# Nanobody substitutions against ribonuclease P protein component 4

The target is ribonuclease P protein component 4 from a Nitrososphaeria archaeon.

Target sequence: MQFSMSKLDKKAVAKEIDRLFNLALSSEDEQLKRSAIRHAVALSRSVRVRIPKKYSLLICRKCFSLLSSPKSARIRVRRNRNWLIVIRCLTCGAVKRIPLKR

Starting nanobody, numbered sequentially along the chain: QVQLQESGGGLVQAGGSLRLSCAASGRTDSIYGMGWFRQAPGTEREFVAAIWWVGSPTYYADSVKGRFTISIDKAKNTVYLQMNSLKPEDTAVYYCAAMAQTSPYEEYYYWGQGTQVTVSS

Here is the predicted structure of the unmutated complex.
Amino acid sequence: MQFSMSKLDKKAVAKEIDRLFNLALSSEDEQLKRSAIRHAVALSRSVRVRIPKKYSLLICRKCFSLLSSPKSARIRVRRNRNWLIVIRCLTCGAVKRIPLKR
Amino acid sequence: QVQLQESGGGLVQAGGSLRLSCAASGRTDSIYGMGWFRQAPGTEREFVAAIWWVGSPTYYADSVKGRFTISIDKAKNTVYLQMNSLKPEDTAVYYCAAMAQTSPYEEYYYWGQGTQVTVSS
């Protein structure tokens, strides 16, 4: 009984996602950053564990590049109906829009 | 709940500097970002600057870029706005905002009561 198989522990997966994002944020190697983020997203999808907003705001939804650096993102702040942070991923060209409430 | 207390506003001559502070208290572990908005009489509230908790990336309105700097002291749950090269157009009530996620499905914005900044010519 002590060695019975159980369902994947979502709490353990959440900790691994956190570890992978911390690895990506501390690395200077862009390929390692993307690999860590891609792995975190794959885990999130396979186990259905949401990536916390504090991390998901920082990633490109198309190629999973980290968007917190001028090497990987061009950032503008625009006014539409709301204020928007508009982030172009420099790796794949995808545009991410983050609305700011008034 | 999160409570925000702004400080550092005042009267300053054009070209001068001010530093605003906003201390967050309460359930601060849910905050993922903080920022500043401002409102002058007869205008809509406008975005000034924001900073995310993780990685500390910063975002600025074009009207303040290069003059204002947002920063954070995570240990104190406090965000700062360093305002340099102030212009009369910067005169406004400055509001601190905190963006929080308390569950996967619950997000909240919290606002301070505002601090007046007046820039005289």
């Amino acid at each position: 009984m002590q060695f019975s198989m159980s369902k994947l522990d979502k709490k353990a997966v959440a900790k691994e996602i956190d570890r992978l994002f911390n690895l990506a944020l501390s690395s200077e190697d862009e390929q390692l950053k993307r690999s860590a983020i891609r792995h975190a997203v794959a885990l999130s999808r396979s186990v259905r564990v949401r990536i916390p907003k504090k991390y998901s705001l920082l990633i490109c939804r198309k190629c999973f590049s980290l968007l917190s650096s001028p090497k990987s993102a061009r950032i503008r702040v625009r006014r539409n109906r709301n204020w928007l942070i508009v982030i172009r991923c420099l790796t794949c060209g995808a545009v991410k829009r983050i609305p700011l409430k008034r | 709940q999160v409570q925000l207390q702004e400080s550092g506003g005042g009267l300053v001559q054009a070209g001068g500097s001010l530093r605003l502070s906003c201390a967050a208290s309460g359930r601060t572990d849910s905050i993922y970002g903080m920022g500043w908005f401002r409102q002058a009489p007869g205008t809509e509230r406008e975005f000034v600057a924001a900073i995310w908790w993780v990685g500390s990336p910063t975002y600025y309105a074009d009207s303040v870029k290069g003059r204002f700097t947002i920063s954070i002291d995570k240990a104190k749950n406090t965000v700062y706005l360093q305002m340099n090269s102030l212009k009369p157009e910067d005169t406004a009530v400055y509001y601190c905002a905190a963006m929080a996620q308390t569950s996967p499905y619950e997000e909240y914005y919290y606002w301070g009561q505002g601090t007046q900044v007046t820039v005289s010519s």

All structures and binding effects are computed, not measured.

## Round 1: Y105E

Y105E replaces a CDR3 tyrosine that rests against target R50. It is predicted to make the nanobody a tighter binder than the starting design, and the variant becomes the running best. E105 forms a salt bridge with R50, so charge pairing probably explains the gain.

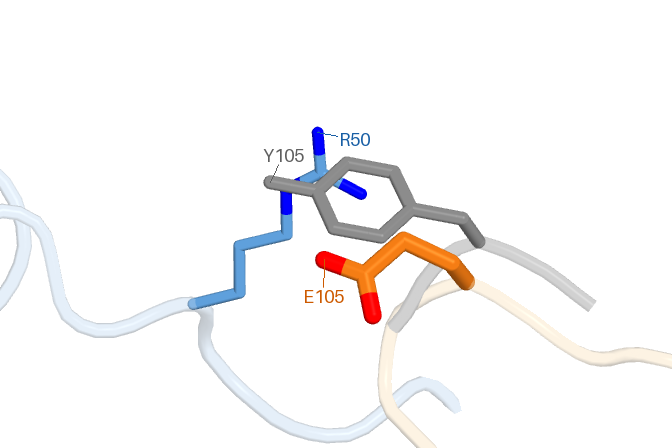
Y105E beside target R50, with the old side chain gray, the new one orange and the target blue. Only one of the repeated predictions is pictured each time, with dashes for its possible hydrogen bonds; the text goes by what most predictions agree on, which may be fewer bonds.

## Round 2: W52L/A100D/T102I

In CDR2, W52 covers target L57, I85 and I98, while A100 and T102 in CDR3 make no lasting contact. Given W52L/A100D/T102I, the variant is expected to fall far short of the running best in binding. It cannot be placed reliably on the target. Leucine may be too small for this hydrophobic patch, although its effect is not isolated.

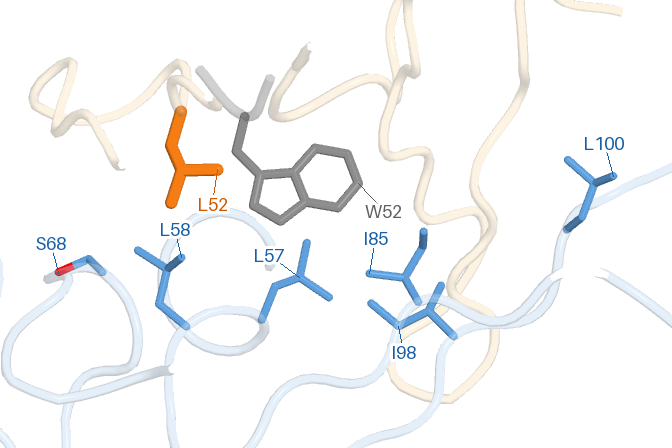
W52L among target L57, I85 and I98.

## Round 3: P57Q/Y59F/Q101V

Binder P57 touches target L58 and S68, Y59 lies on target I75 and I85, and Q101 hydrogen-bonds to the backbone of target K53. Predicted binding for P57Q/Y59F/Q101V is far worse than that of the running best. The binder shifts, Q57 leaves L58, and F59 leaves I85. Valine has no side-chain group to keep the hydrogen bond, which may add to the loss.

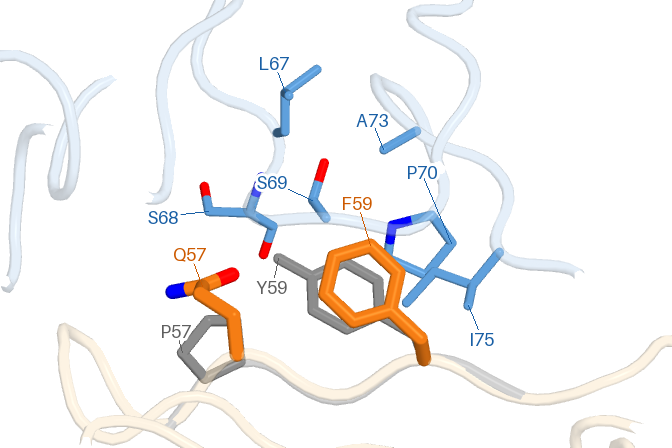
Y59F and P57Q near target S68, S69 and I75, with the old binder overlaid on the new pose.

## Round 4: W52Y/Y59E/Q101W

Binder W52 and Y59 share the hydrophobic surface around target I85, and Q101 holds target K53. Introduced into the running best, W52Y/Y59E/Q101W produces a large predicted loss in binding. No dependable pose emerges, but a smaller ring and a new charge plausibly suit the target's isoleucines poorly.

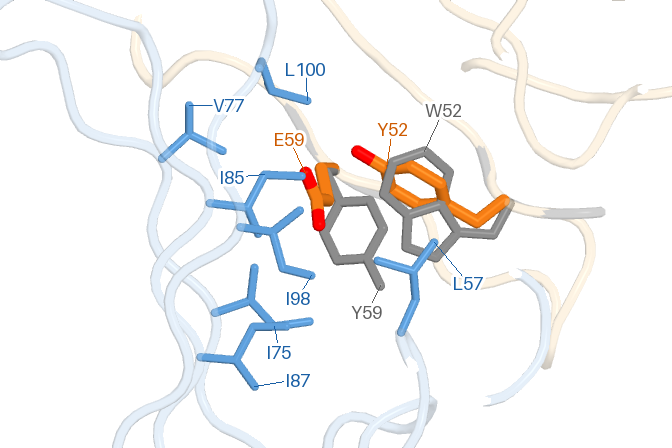
W52Y and Y59E overlaid on the earlier pose, near target L57, I75, I85 and I98.

## Round 5: Y32L/Q101S/E107S

Y32 in CDR1 lies against target K53, K54 and L57. Binder Q101 and E107 engage the same K53 through a hydrogen bond and a salt bridge. The Y32L/Q101S/E107S variant is predicted to bind far less tightly than the running best. In a shifted pose, L32 keeps its neighbors, S101 only grazes K53, and S107 trades the salt bridge for a hydrogen bond. A weaker hold on this lysine probably contributes.

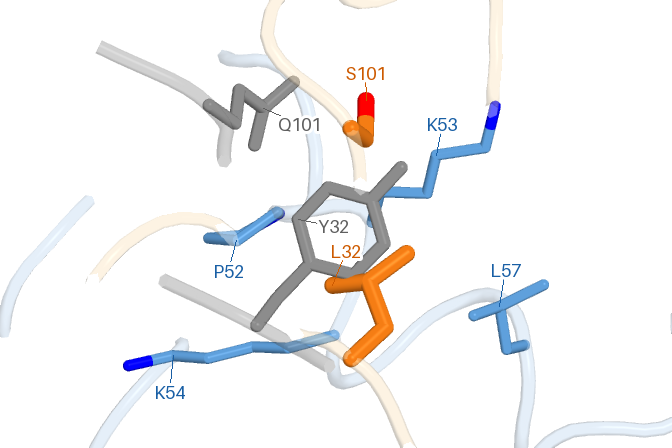
Y32L and Q101S beside target K53, K54 and L57.

## Round 6: W52D/Y59S/Q101R

This round replaces the binder's aromatic pair on target I85 and its glutamine on target K53. W52D/Y59S/Q101R is predicted to make the nanobody a much looser binder than the running best. Its placement is uncertain, but small polar side chains would be expected to cover the hydrophobic patch poorly.

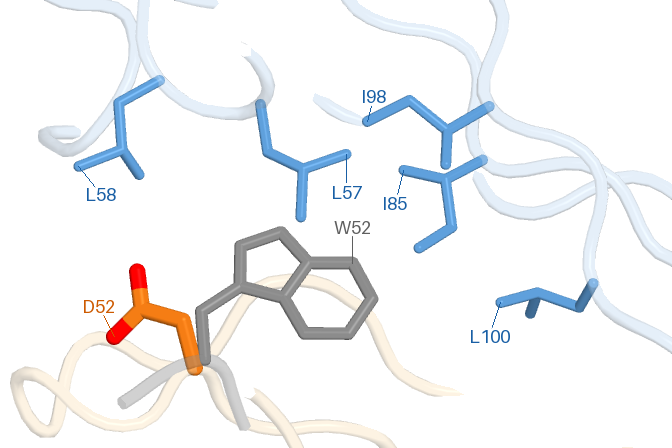
W52D overlaid on the earlier pose, near target L57, I85 and I98.

## Round 7: Y32N/W52H/Y109S

Binder Y32 and W52 both touch target L57, while Y109 in CDR3 rests on target K101 and hydrogen-bonds to its backbone. Given Y32N/W52H/Y109S, the variant is expected to fall short of the running best in binding. It docks differently, with N32 and S109 forming new hydrogen bonds and H52 lacking tryptophan's contacts with target I85 and I98. The polar contacts apparently do not repay the lost aromatic packing.

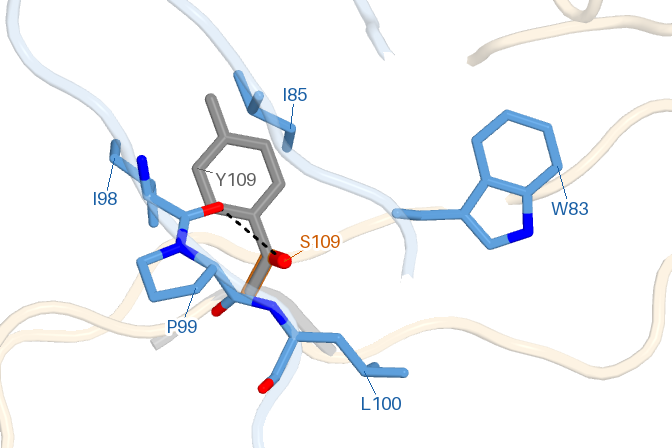
Y109S near target I85, I98, P99 and L100, with the old binder overlaid on the new pose.

## Round 8: E105I

E105I replaces the binder glutamate paired with target R50. Computed binding for this variant is worse than that of the running best. I105 finds no stable partner and the pose shifts, consistent with an aliphatic side chain offering arginine little.

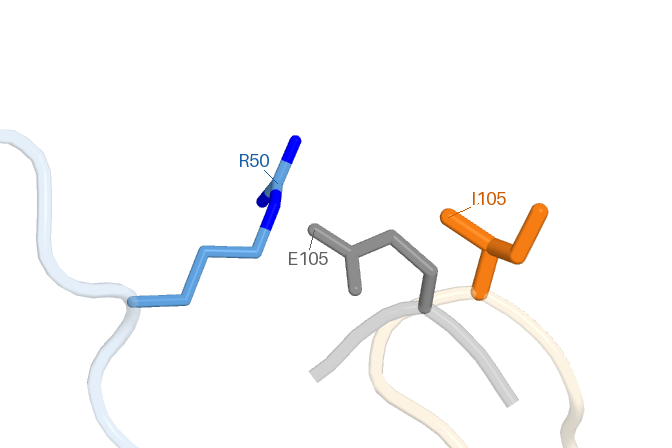
E105I beside target R50.

## Round 9: Y32W

Y32W enlarges the binder ring that meets target K53, K54 and L57. Introduced into the running best, it produces a large computed loss in binding. W32 keeps only L57, and as the binder moves, framework E44 loses its salt bridge with target R79, while E46 and F47 leave target W83. The indole is probably too bulky here.

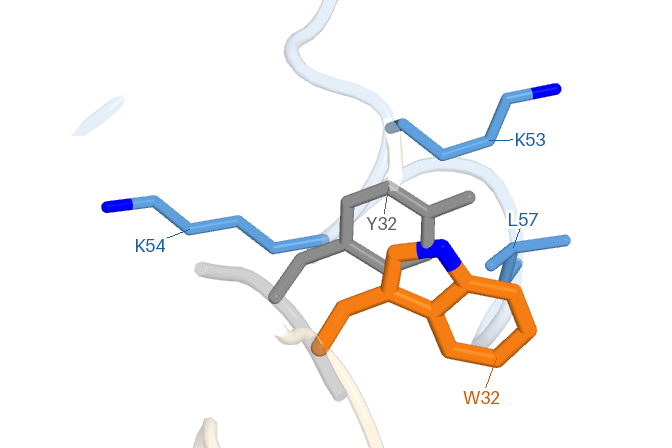
Y32W beside target K53, K54 and L57.

## Round 10: Y32D/P104K/Y109M

Binder Y32 sits on target K53, K54 and L57, P104 on target R50, and Y109 on target K101. The Y32D/P104K/Y109M variant is predicted to bind less tightly than the running best. The pose shifts, with D32 touching only L57 and M109 reaching target W83 and L100. K104 makes no lasting contact, possibly because R50 repels it.

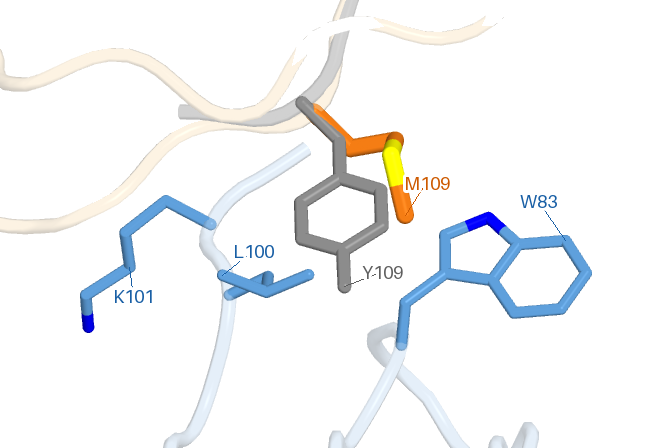
Y109M near target W83, L100 and K101, with the old binder overlaid on the new pose.

## Round 11: W53T/A100D/E105Y

Binder W53 and A100 have no stable target partner, and E105 pairs with target R50. W53T/A100D/E105Y is predicted to make the nanobody a tighter binder than the running best, and all three substitutions are carried forward. The restored Y105 lies against R50, while T53 and D100 remain unengaged. The contacts do not explain the gain.

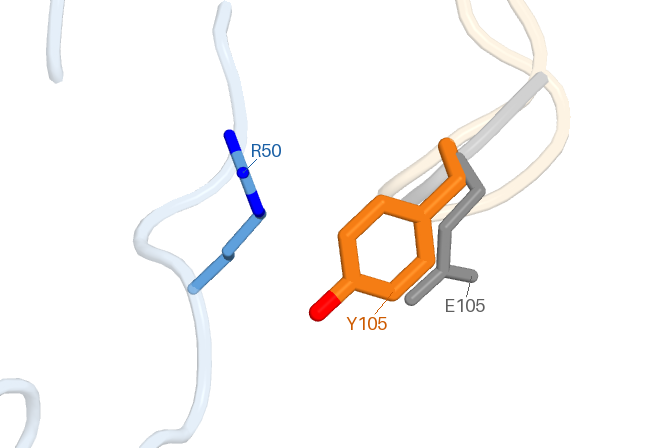
E105Y beside target R50.

## Round 12: T53I/G55A/E107D

Binder T53 and G55 make no persistent contact, whereas E107 forms a salt bridge with target K53. Given T53I/G55A/E107D, the variant is expected to surpass the running best in binding, and it takes that place. D107 keeps the bridge and adds a backbone hydrogen bond to target K101, A55 brushes target L25, L58 and S68, and I53 stays unengaged. Either addition could help, but neither is tested alone.

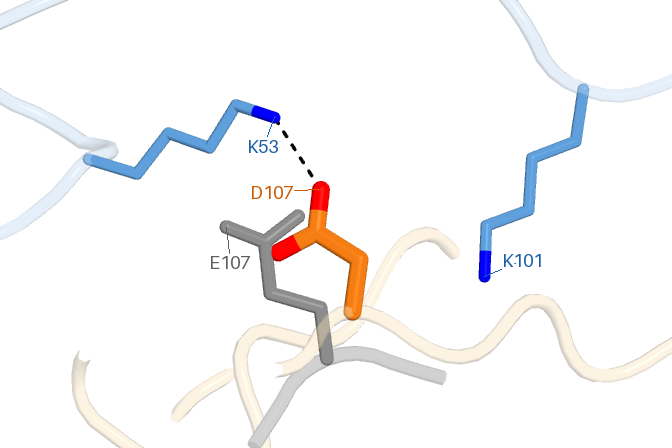
E107D with target K53 and K101.

## Round 13: V54T/A55S/Y59R

V54 in CDR2 nestles among target L25, K54, Y55 and L58, with binder A55 alongside, and Y59 covers target I75 and I85. Predicted binding for V54T/A55S/Y59R is far worse than that of the running best. No reliable pose is found. All three substitutions bring polarity to largely hydrophobic surfaces, a plausible cause.

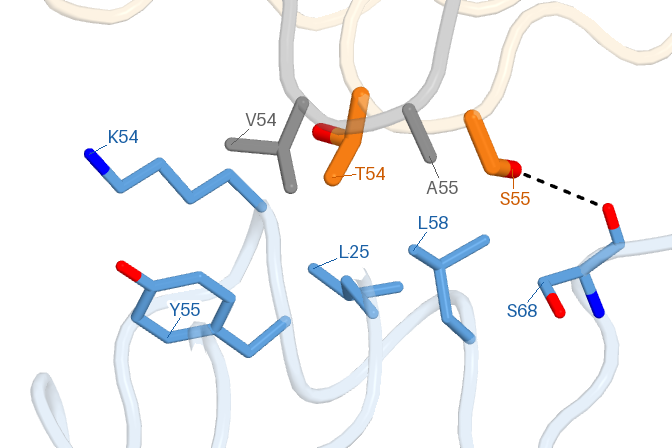
V54T and A55S near target L25, K54, Y55, L58 and S68.

## Round 14: A55G/D100A/D107E

These substitutions restore three starting residues. Binder A55 skims the target, D100 has no stable contact, and D107 engages target K53 and K101. Introduced into the running best, A55G/D100A/D107E produces a large predicted loss in binding. The light alanine contacts vanish, and although E107 keeps the salt bridge, neither it nor binder Y109 hydrogen-bonds to K101. The aspartates may help position CDR3.

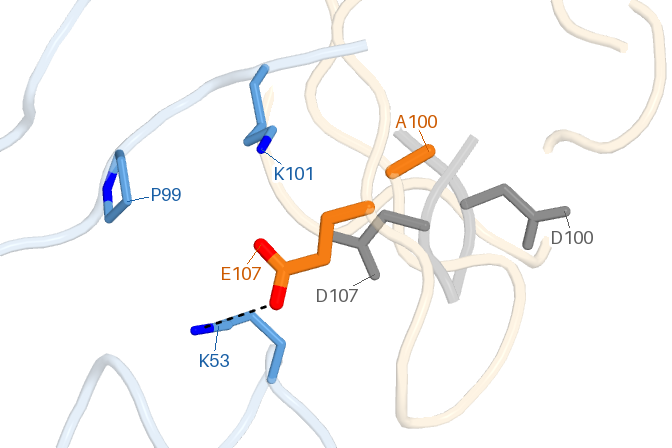
D107E and D100A near target K53, P99 and K101.

## Round 15: Y32T/V54F/Y109I

Binder Y32 and V54 lie on the helical surface around target K54, and Y109 on target K101. The Y32T/V54F/Y109I variant is expected to bind far less tightly than the running best. The binder shifts, T32 disengages, F54 retains only target K54, and I109 settles on target L100. Threonine may be too short and phenylalanine too large.

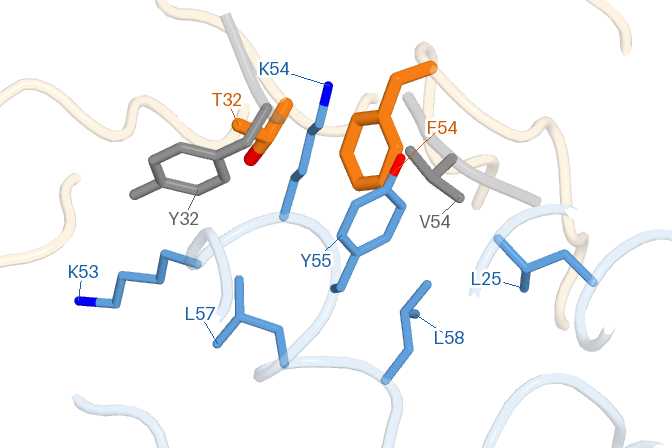
V54F and Y32T near target L25, K53, K54, Y55, L57 and L58.

## Round 16: Y32L

Y32L alone replaces the binder ring spanning target K53, K54 and L57. It is predicted to make the nanobody a much looser binder than the running best. L32 loses L57, and binder V54 and Y105 leave target Y55 and R50, respectively. Binder Q101 also loses its hydrogen bond, suggesting that tyrosine helps seat the other loops.

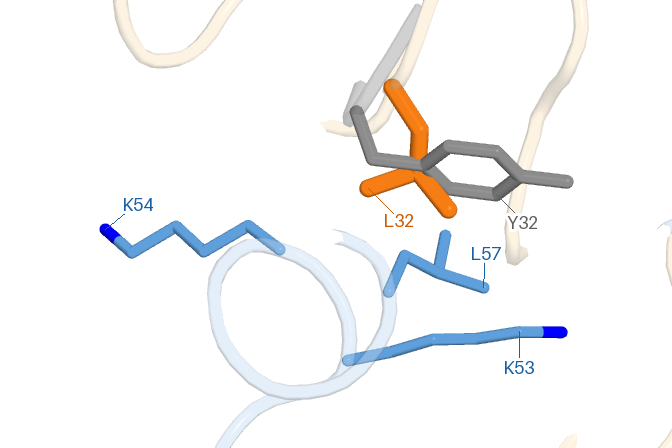
Y32L beside target K53, K54 and L57.

## Final design: W53I/G55A/A100D/E107D

The round 12 variant is the best overall. Its interface is modelled with confidence, and it is predicted to bind far better than the starting design.

Final sequence: QVQLQESGGGLVQAGGSLRLSCAASGRTDSIYGMGWFRQAPGTEREFVAAIWIVASPTYYADSVKGRFTISIDKAKNTVYLQMNSLKPEDTAVYYCAAMDQTSPYEDYYYWGQGTQVTVSS

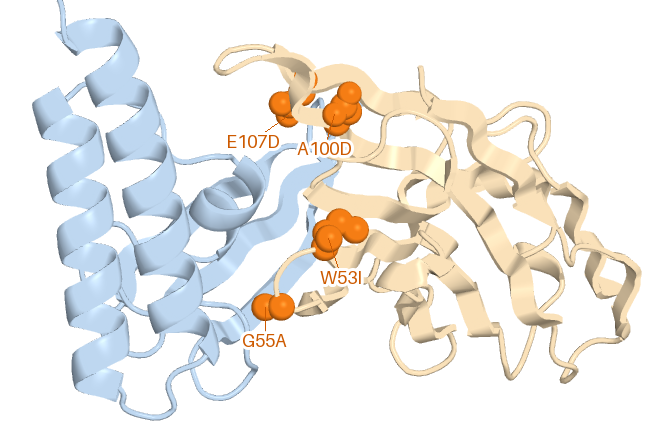
The final complex, with the target pale blue, the binder pale orange and the side chains that differ from the start as orange spheres.

## What the target wants from a binder

The predictions favor a hydrophobic CDR2: W52 on target L57, I85 and I98, a compact V54 near target L25 and L58, P57 on target L58 and S68, and Y59 on target I75 and I85. These preferences rest on combined substitutions. Binder Y32 has direct support, since tryptophan and leucine each fare far worse alone.

Around this core, the predictions favor polar and acidic partners for the target's basic residues: Q101 and D107 for target K53, and D107 and Y109 for target K101. At binder position 105, facing target R50, glutamate beats tyrosine and isoleucine in single substitutions, although the best design carries tyrosine. Binder I53, A55 and D100 accompany gains, but their separate roles are unresolved.

The predictions disfavor shrinking the aromatic residues of the core or adding polarity over the hydrophobic patches. They also disfavor shifts that pull framework E44 from target R79 and E46 from target W83, even when new contacts form elsewhere.